Target, a bacterial adhesin from Pseudomonadota: MAGDVEKGTTGEAGSVTGGRPTPKQSEIDVGNDLPEGAIPQPSFKDGESVPYGTPGSVRPDYCVGNICSIEVKNYNIETNSSGLIDNVSKQAIQRAENLPDGMVQDIVIDTRGQSVTQVQRDIIKEVIIAKSGGIIKSNNIRFR

Starting binder, a nanobody: EVQLVESGGGLVQAGGSLRLSCVASGISVATAPLAWYRQPPGNERDWVATIVRHKLYYADSVKGRFTVSRDNAKNTLYLQMNSLEPEDTATYYCWDLTRDIWGQGTLVTVSS

The site on the adhesin combined helical residues, including Ile93, Ala96, Glu97 and Ala130, with loop residues such as Asp46, Leu99 and Gly133 to Ile135. The nanobody met it with its three CDR loops and part of its framework. Residues are numbered sequentially along each chain, not by an antibody scheme. All structures and outcomes here were computed, not measured.

The first mutant was p.Arg53Lys in CDR2, where arginine formed a salt bridge with the target's Asp46 and rested against its Glu97. The prediction was an improvement on the starting design. Lysine kept the salt bridge and made a hydrogen bond to the Glu97 backbone, so its shorter side chain may have placed the charge better between the two partners. This mutant became the current lead.

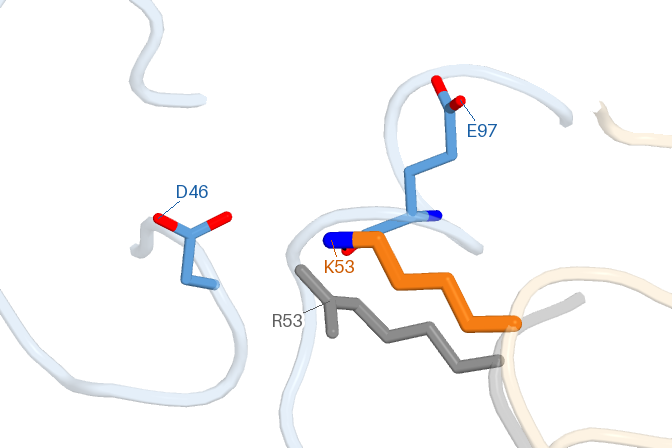
Close-up of p.Arg53Lys, with the old side chain in gray, the new one in orange and the target's Asp46 and Glu97 in blue. Dashes in these pictures mark polar contacts in a single prediction; a bond that most other predictions lack is treated as absent in the text.

Also in CDR2, p.Tyr57Asp replaced a ring that lay against the target's Ile135. The mutant was predicted to be strongly affinity-lowering. Aspartate formed a salt bridge with the target's Lys137, but the Ile135 contact disappeared, as did the hydrogen bond from the binder's Lys53 to Glu97. A new charge pair apparently could not make up for lost nonpolar packing.

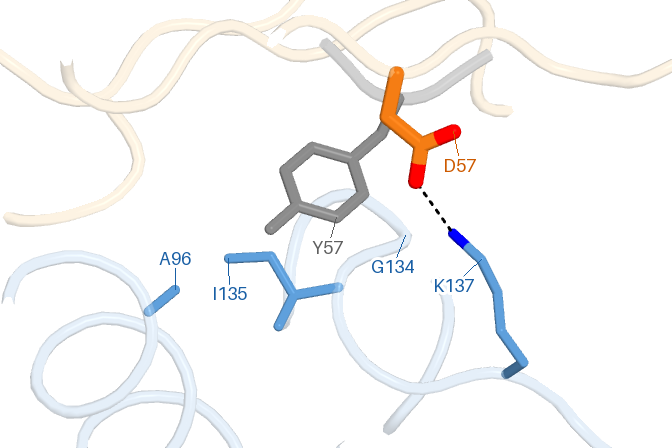
The replacement p.Tyr57Asp, beside the target's Ala96, Gly134, Ile135 and Lys137.

In CDR3, p.Leu97Gln changed a leucine that touched the target's Ile93. Predicted affinity was greatly reduced relative to the current lead. Glutamine still reached Ile93 and added a hydrogen bond to the backbone of the target's Lys131, so the contacts alone did not explain the loss. Stripping water from a polar amide may have cost more than that bond returned.

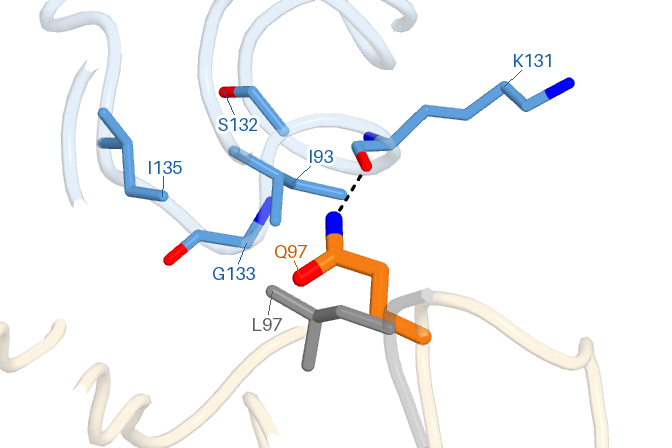
The replacement p.Leu97Gln, with the target's Ile93, Lys131 to Gly133 and Ile135.

The replacement p.Leu97Tyr exchanged the same leucine, next to the target's Ile93, for a hydroxyl-bearing ring. There was reason to expect much weaker binding. The mutant could not be placed reliably on the target, leaving open whether the ring or its hydroxyl was responsible.

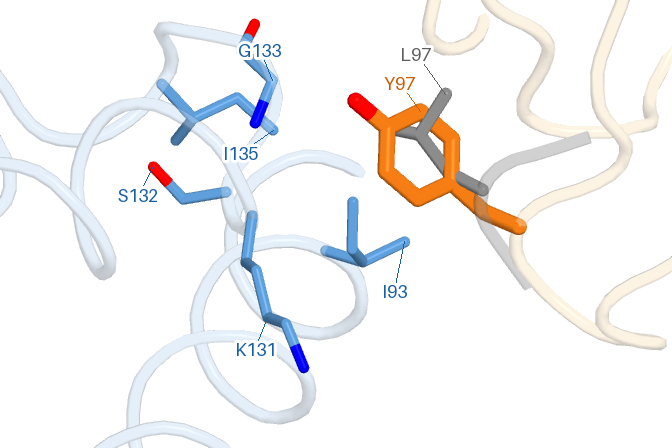
A view of p.Leu97Tyr and the target's Ile93, Lys131 to Gly133 and Ile135.

Further along CDR3, p.Asp100Lys reversed the charge of a residue that had no consistent contact with the adhesin. In the predictions, this improved on the current lead. Lysine found no steady partner either, so no direct contact explained the gain. A more favorable overall charge near the site's acidic residues was one possibility. The replacement was carried forward alongside Lys53.

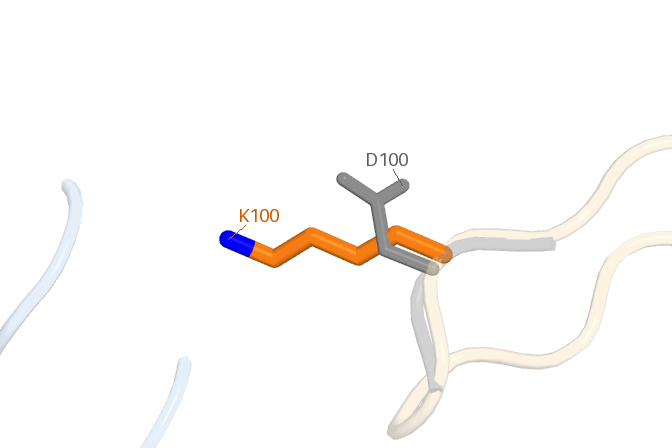
The replacement p.Asp100Lys, with no target residue near enough to be drawn.

With p.Tyr57Thr, the ring against the target's Ile135 gave way to a small, uncharged side chain. Modelling marked the mutant as sharply affinity-lowering. Threonine lost Ile135 and only grazed the target's Lys137. Together with the aspartate result, this suggested that position 57 needed a large surface to cover Ile135.

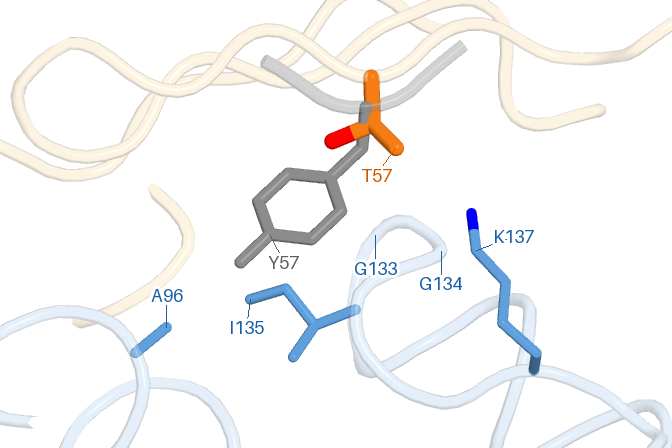
The replacement p.Tyr57Thr, with the target's Ala96, Gly133 to Ile135 and Lys137.

Next, p.Thr50Arg altered a CDR2 threonine that hydrogen-bonded to the backbone of the target's Gly133. Computed affinity fell far below that of the current lead. No dependable binding arrangement emerged, perhaps because a long, charged side chain had no room so close to the target's main chain.

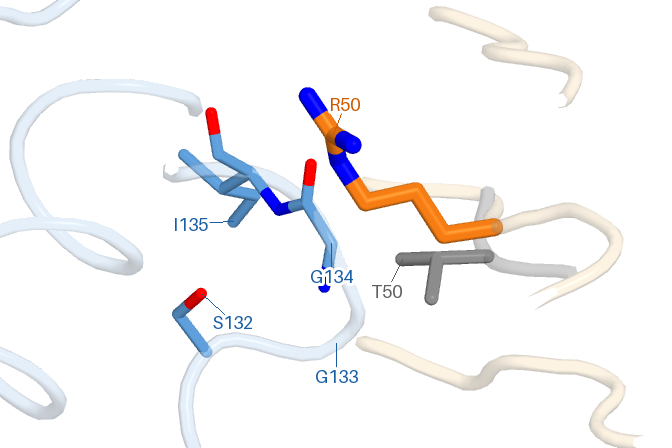
Close-up of p.Thr50Arg and the target's Ser132 to Ile135.

In CDR1, p.Thr31Arg replaced a threonine that just brushed the target's Glu97. Binding was expected to be about as strong as before. Arginine made no lasting contact, as might be expected at the rim of an interface. A close approach of like charges, the binder's Lys63 and the target's Lys137, also vanished without evident benefit. The current lead kept Thr31.

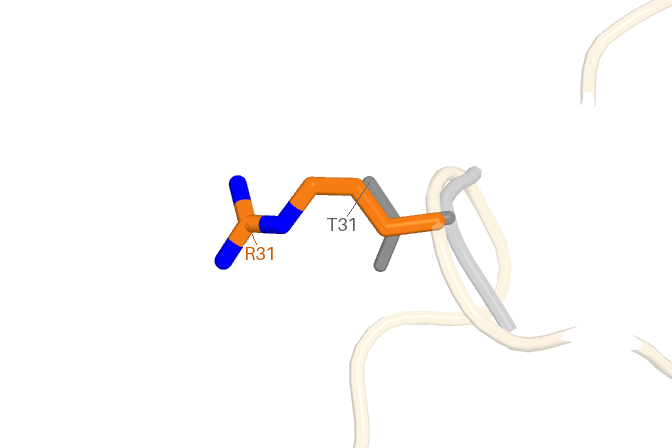
The replacement p.Thr31Arg, with no target residue close enough to show.

The mutant p.Leu97Phe put a plain aromatic ring in place of the leucine touching the target's Ile93. It was a predicted improvement on the current lead. Phenylalanine held on to Ile93 and extended to the target's Ser132 and Gly133, while the binder's Thr50 now also nestled against Gly133. The binder's Lys63 again ceased to lie near the target's Lys137, though that had not been enough in the previous mutant.

Broader nonpolar packing was the likelier reason, and the contrast with tyrosine now pointed to that residue's hydroxyl rather than its ring. Phe97 joined Lys53 and Lys100 in the current lead.

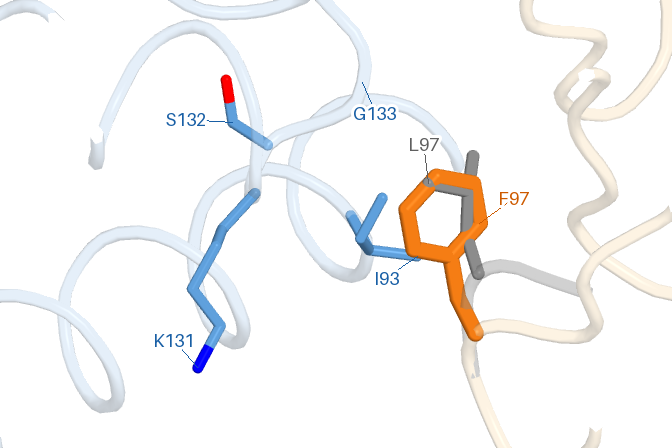
The replacement p.Leu97Phe, beside the target's Ile93, Lys131, Ser132 and Gly133.

Then p.Phe97Ser swapped that ring, which spanned the target's Ile93, Ser132 and Gly133, for a small polar group. This mutant was computed to be heavily affinity-lowering. The nanobody sat differently, with serine hydrogen-bonding to the backbone of the target's Gly133 and touching Gly134 and Ile135. A hydrophobic contact with Ile93 had probably helped hold the earlier orientation.

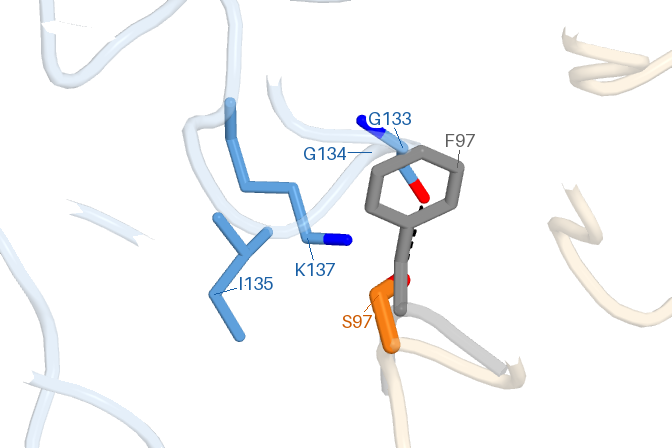
The replacement p.Phe97Ser, with the old binder laid onto the new pose beside the target's Gly133 to Ile135 and Lys137.

Back in CDR2, p.Val52Thr changed a valine seated against the target's Ala96 and Glu97. Modelled affinity dropped steeply. The predicted complex was too uncertain to show new contacts. Threonine has nearly the shape of valine, with a hydroxyl in place of a methyl, so polarity was a more plausible cause than size.

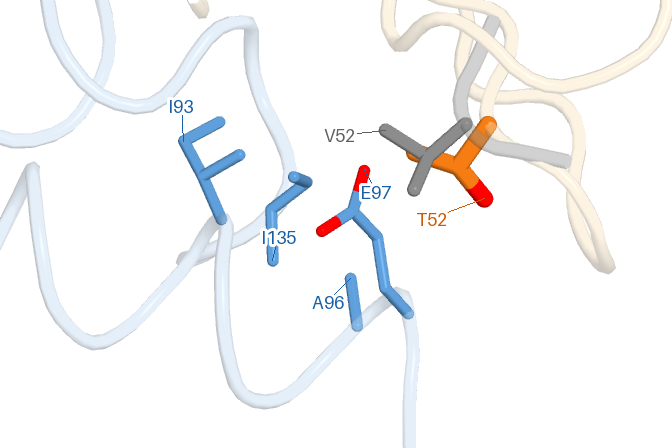
A view of p.Val52Thr and the target's Ile93, Ala96, Glu97 and Ile135.

The replacement p.Thr50Tyr changed the threonine that by now both hydrogen-bonded to the target's Gly133 and rested against it. The predictions pointed to far weaker binding. Like arginine before it, tyrosine gave no trustworthy pose. Both are much larger than threonine, which suggested a tight space, although losing threonine's hydrogen bond could also have mattered.

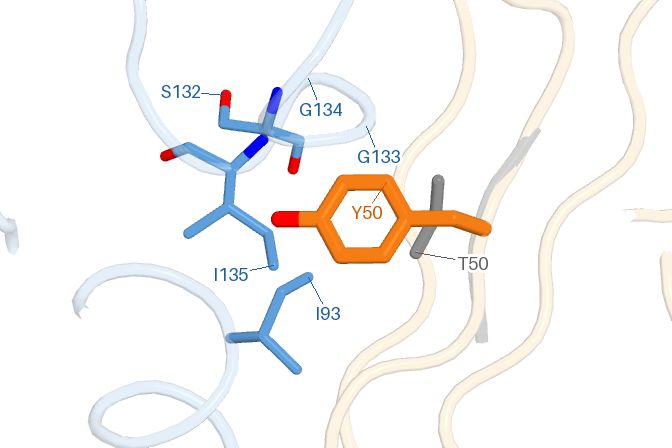
The p.Thr50Tyr mutant laid onto the earlier design's pose, with the target's Ile93 and Ser132 to Ile135.

With p.Val52Met, a longer, flexible nonpolar side chain replaced the valine against the target's Ala96 and Glu97. The result was a large predicted regression from the current lead. Again the binder's placement was unresolved. Taken with the threonine result, this implied that the helix surface called for a residue both nonpolar and compact.

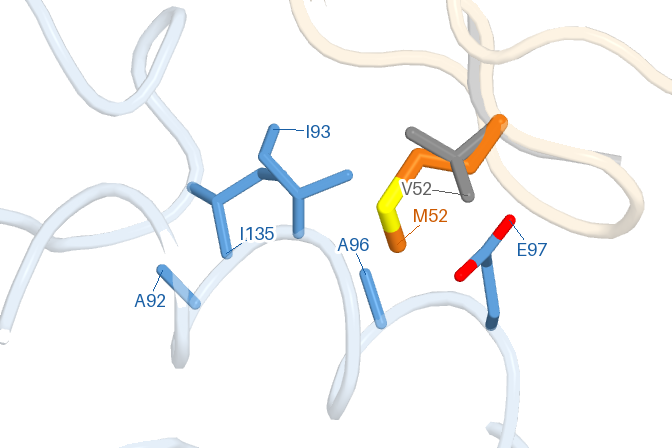
The p.Val52Met mutant laid onto the earlier design's pose, with the target's Ala92, Ile93, Ala96, Glu97 and Ile135.

In CDR1, p.Thr31Asp introduced a negative charge where threonine no longer had any regular contact with the target. The mutant was predicted to be roughly affinity-preserving. Aspartate skimmed the target's Glu97, which lost its packing with the binder's Pro33 and its hydrogen bond from Lys53. Those losses were evidently tolerable, and position 31 seemed indifferent to either charge. The replacement was not carried forward.

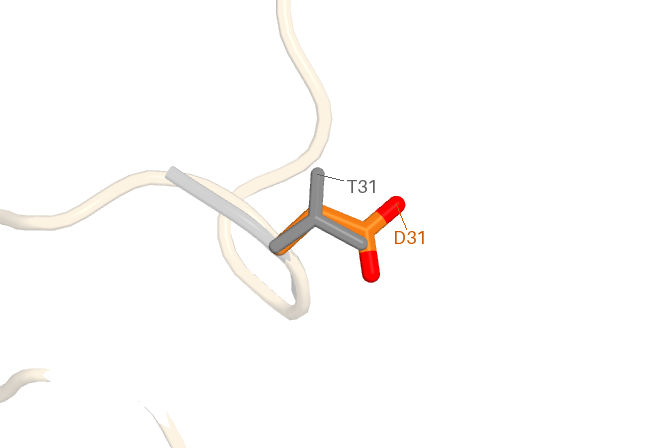
The replacement p.Thr31Asp, with no target residue within drawing range.

The mutant p.Lys55Ile replaced a CDR2 lysine that hydrogen-bonded to the backbone of the target's Ala96 and Leu99. Predicted affinity was much reduced. Isoleucine, whose side chain cannot make such bonds, had only a glancing contact with the target's Asp101. The binder's Lys53 switched its salt bridge from Asp46 to Asp101 and lost its bond to Glu97, while neighboring His54 stopped packing against Asp101. Lys55 had probably anchored this whole stretch of CDR2.

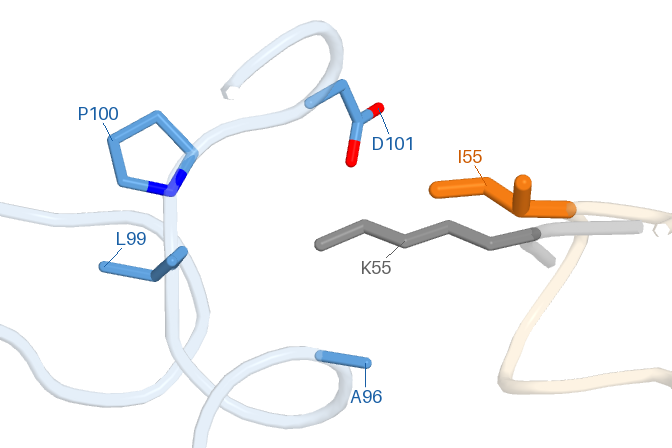
Close-up of p.Lys55Ile and the target's Ala96, Leu99, Pro100 and Asp101.

The best design overall combined p.Arg53Lys, p.Leu97Phe and p.Asp100Lys, and was predicted to bind far better than the starting nanobody, with a confidently modelled interface.

Final sequence: EVQLVESGGGLVQAGGSLRLSCVASGISVATAPLAWYRQPPGNERDWVATIVKHKLYYADSVKGRFTVSRDNAKNTLYLQMNSLEPEDTATYYCWDFTRKIWGQGTLVTVSS

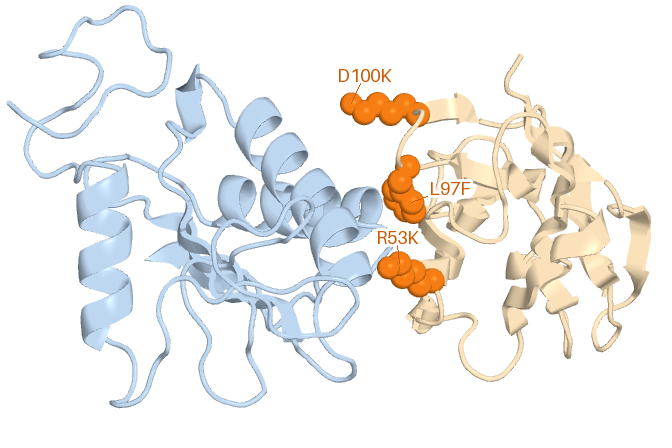
The whole final complex, with the target in pale blue, the binder in pale orange and the side chains that differ from the start as orange spheres.

Against this adhesin, the predictions favored well-fitted nonpolar packing combined with hydrogen bonds to the target's backbone. The packing came from a large side chain with no polar group at binder position 97, best of all phenylalanine, against the target's Ile93, Ser132 and Gly133. A compact valine at 52 suited the target's Ala96 and Glu97, and a broad ring at 57 covered its Ile135.

For polar contacts, they favored a small threonine at 50 for the target's Gly133, lysine at 55 for its Ala96 and Leu99 backbone, and lysine at 53 for its Asp46 and Glu97. The binder's Pro33, Tyr37, Trp47 and His54 also made contacts but were never varied. Away from the main contacts, lysine was preferred to aspartate at binder position 100, while position 31 mattered little. The changes to avoid were bulk at 50, polarity or extra length at 52, polar groups at 97, a small residue at 57 and loss of the hydrogen-bond donor at 55.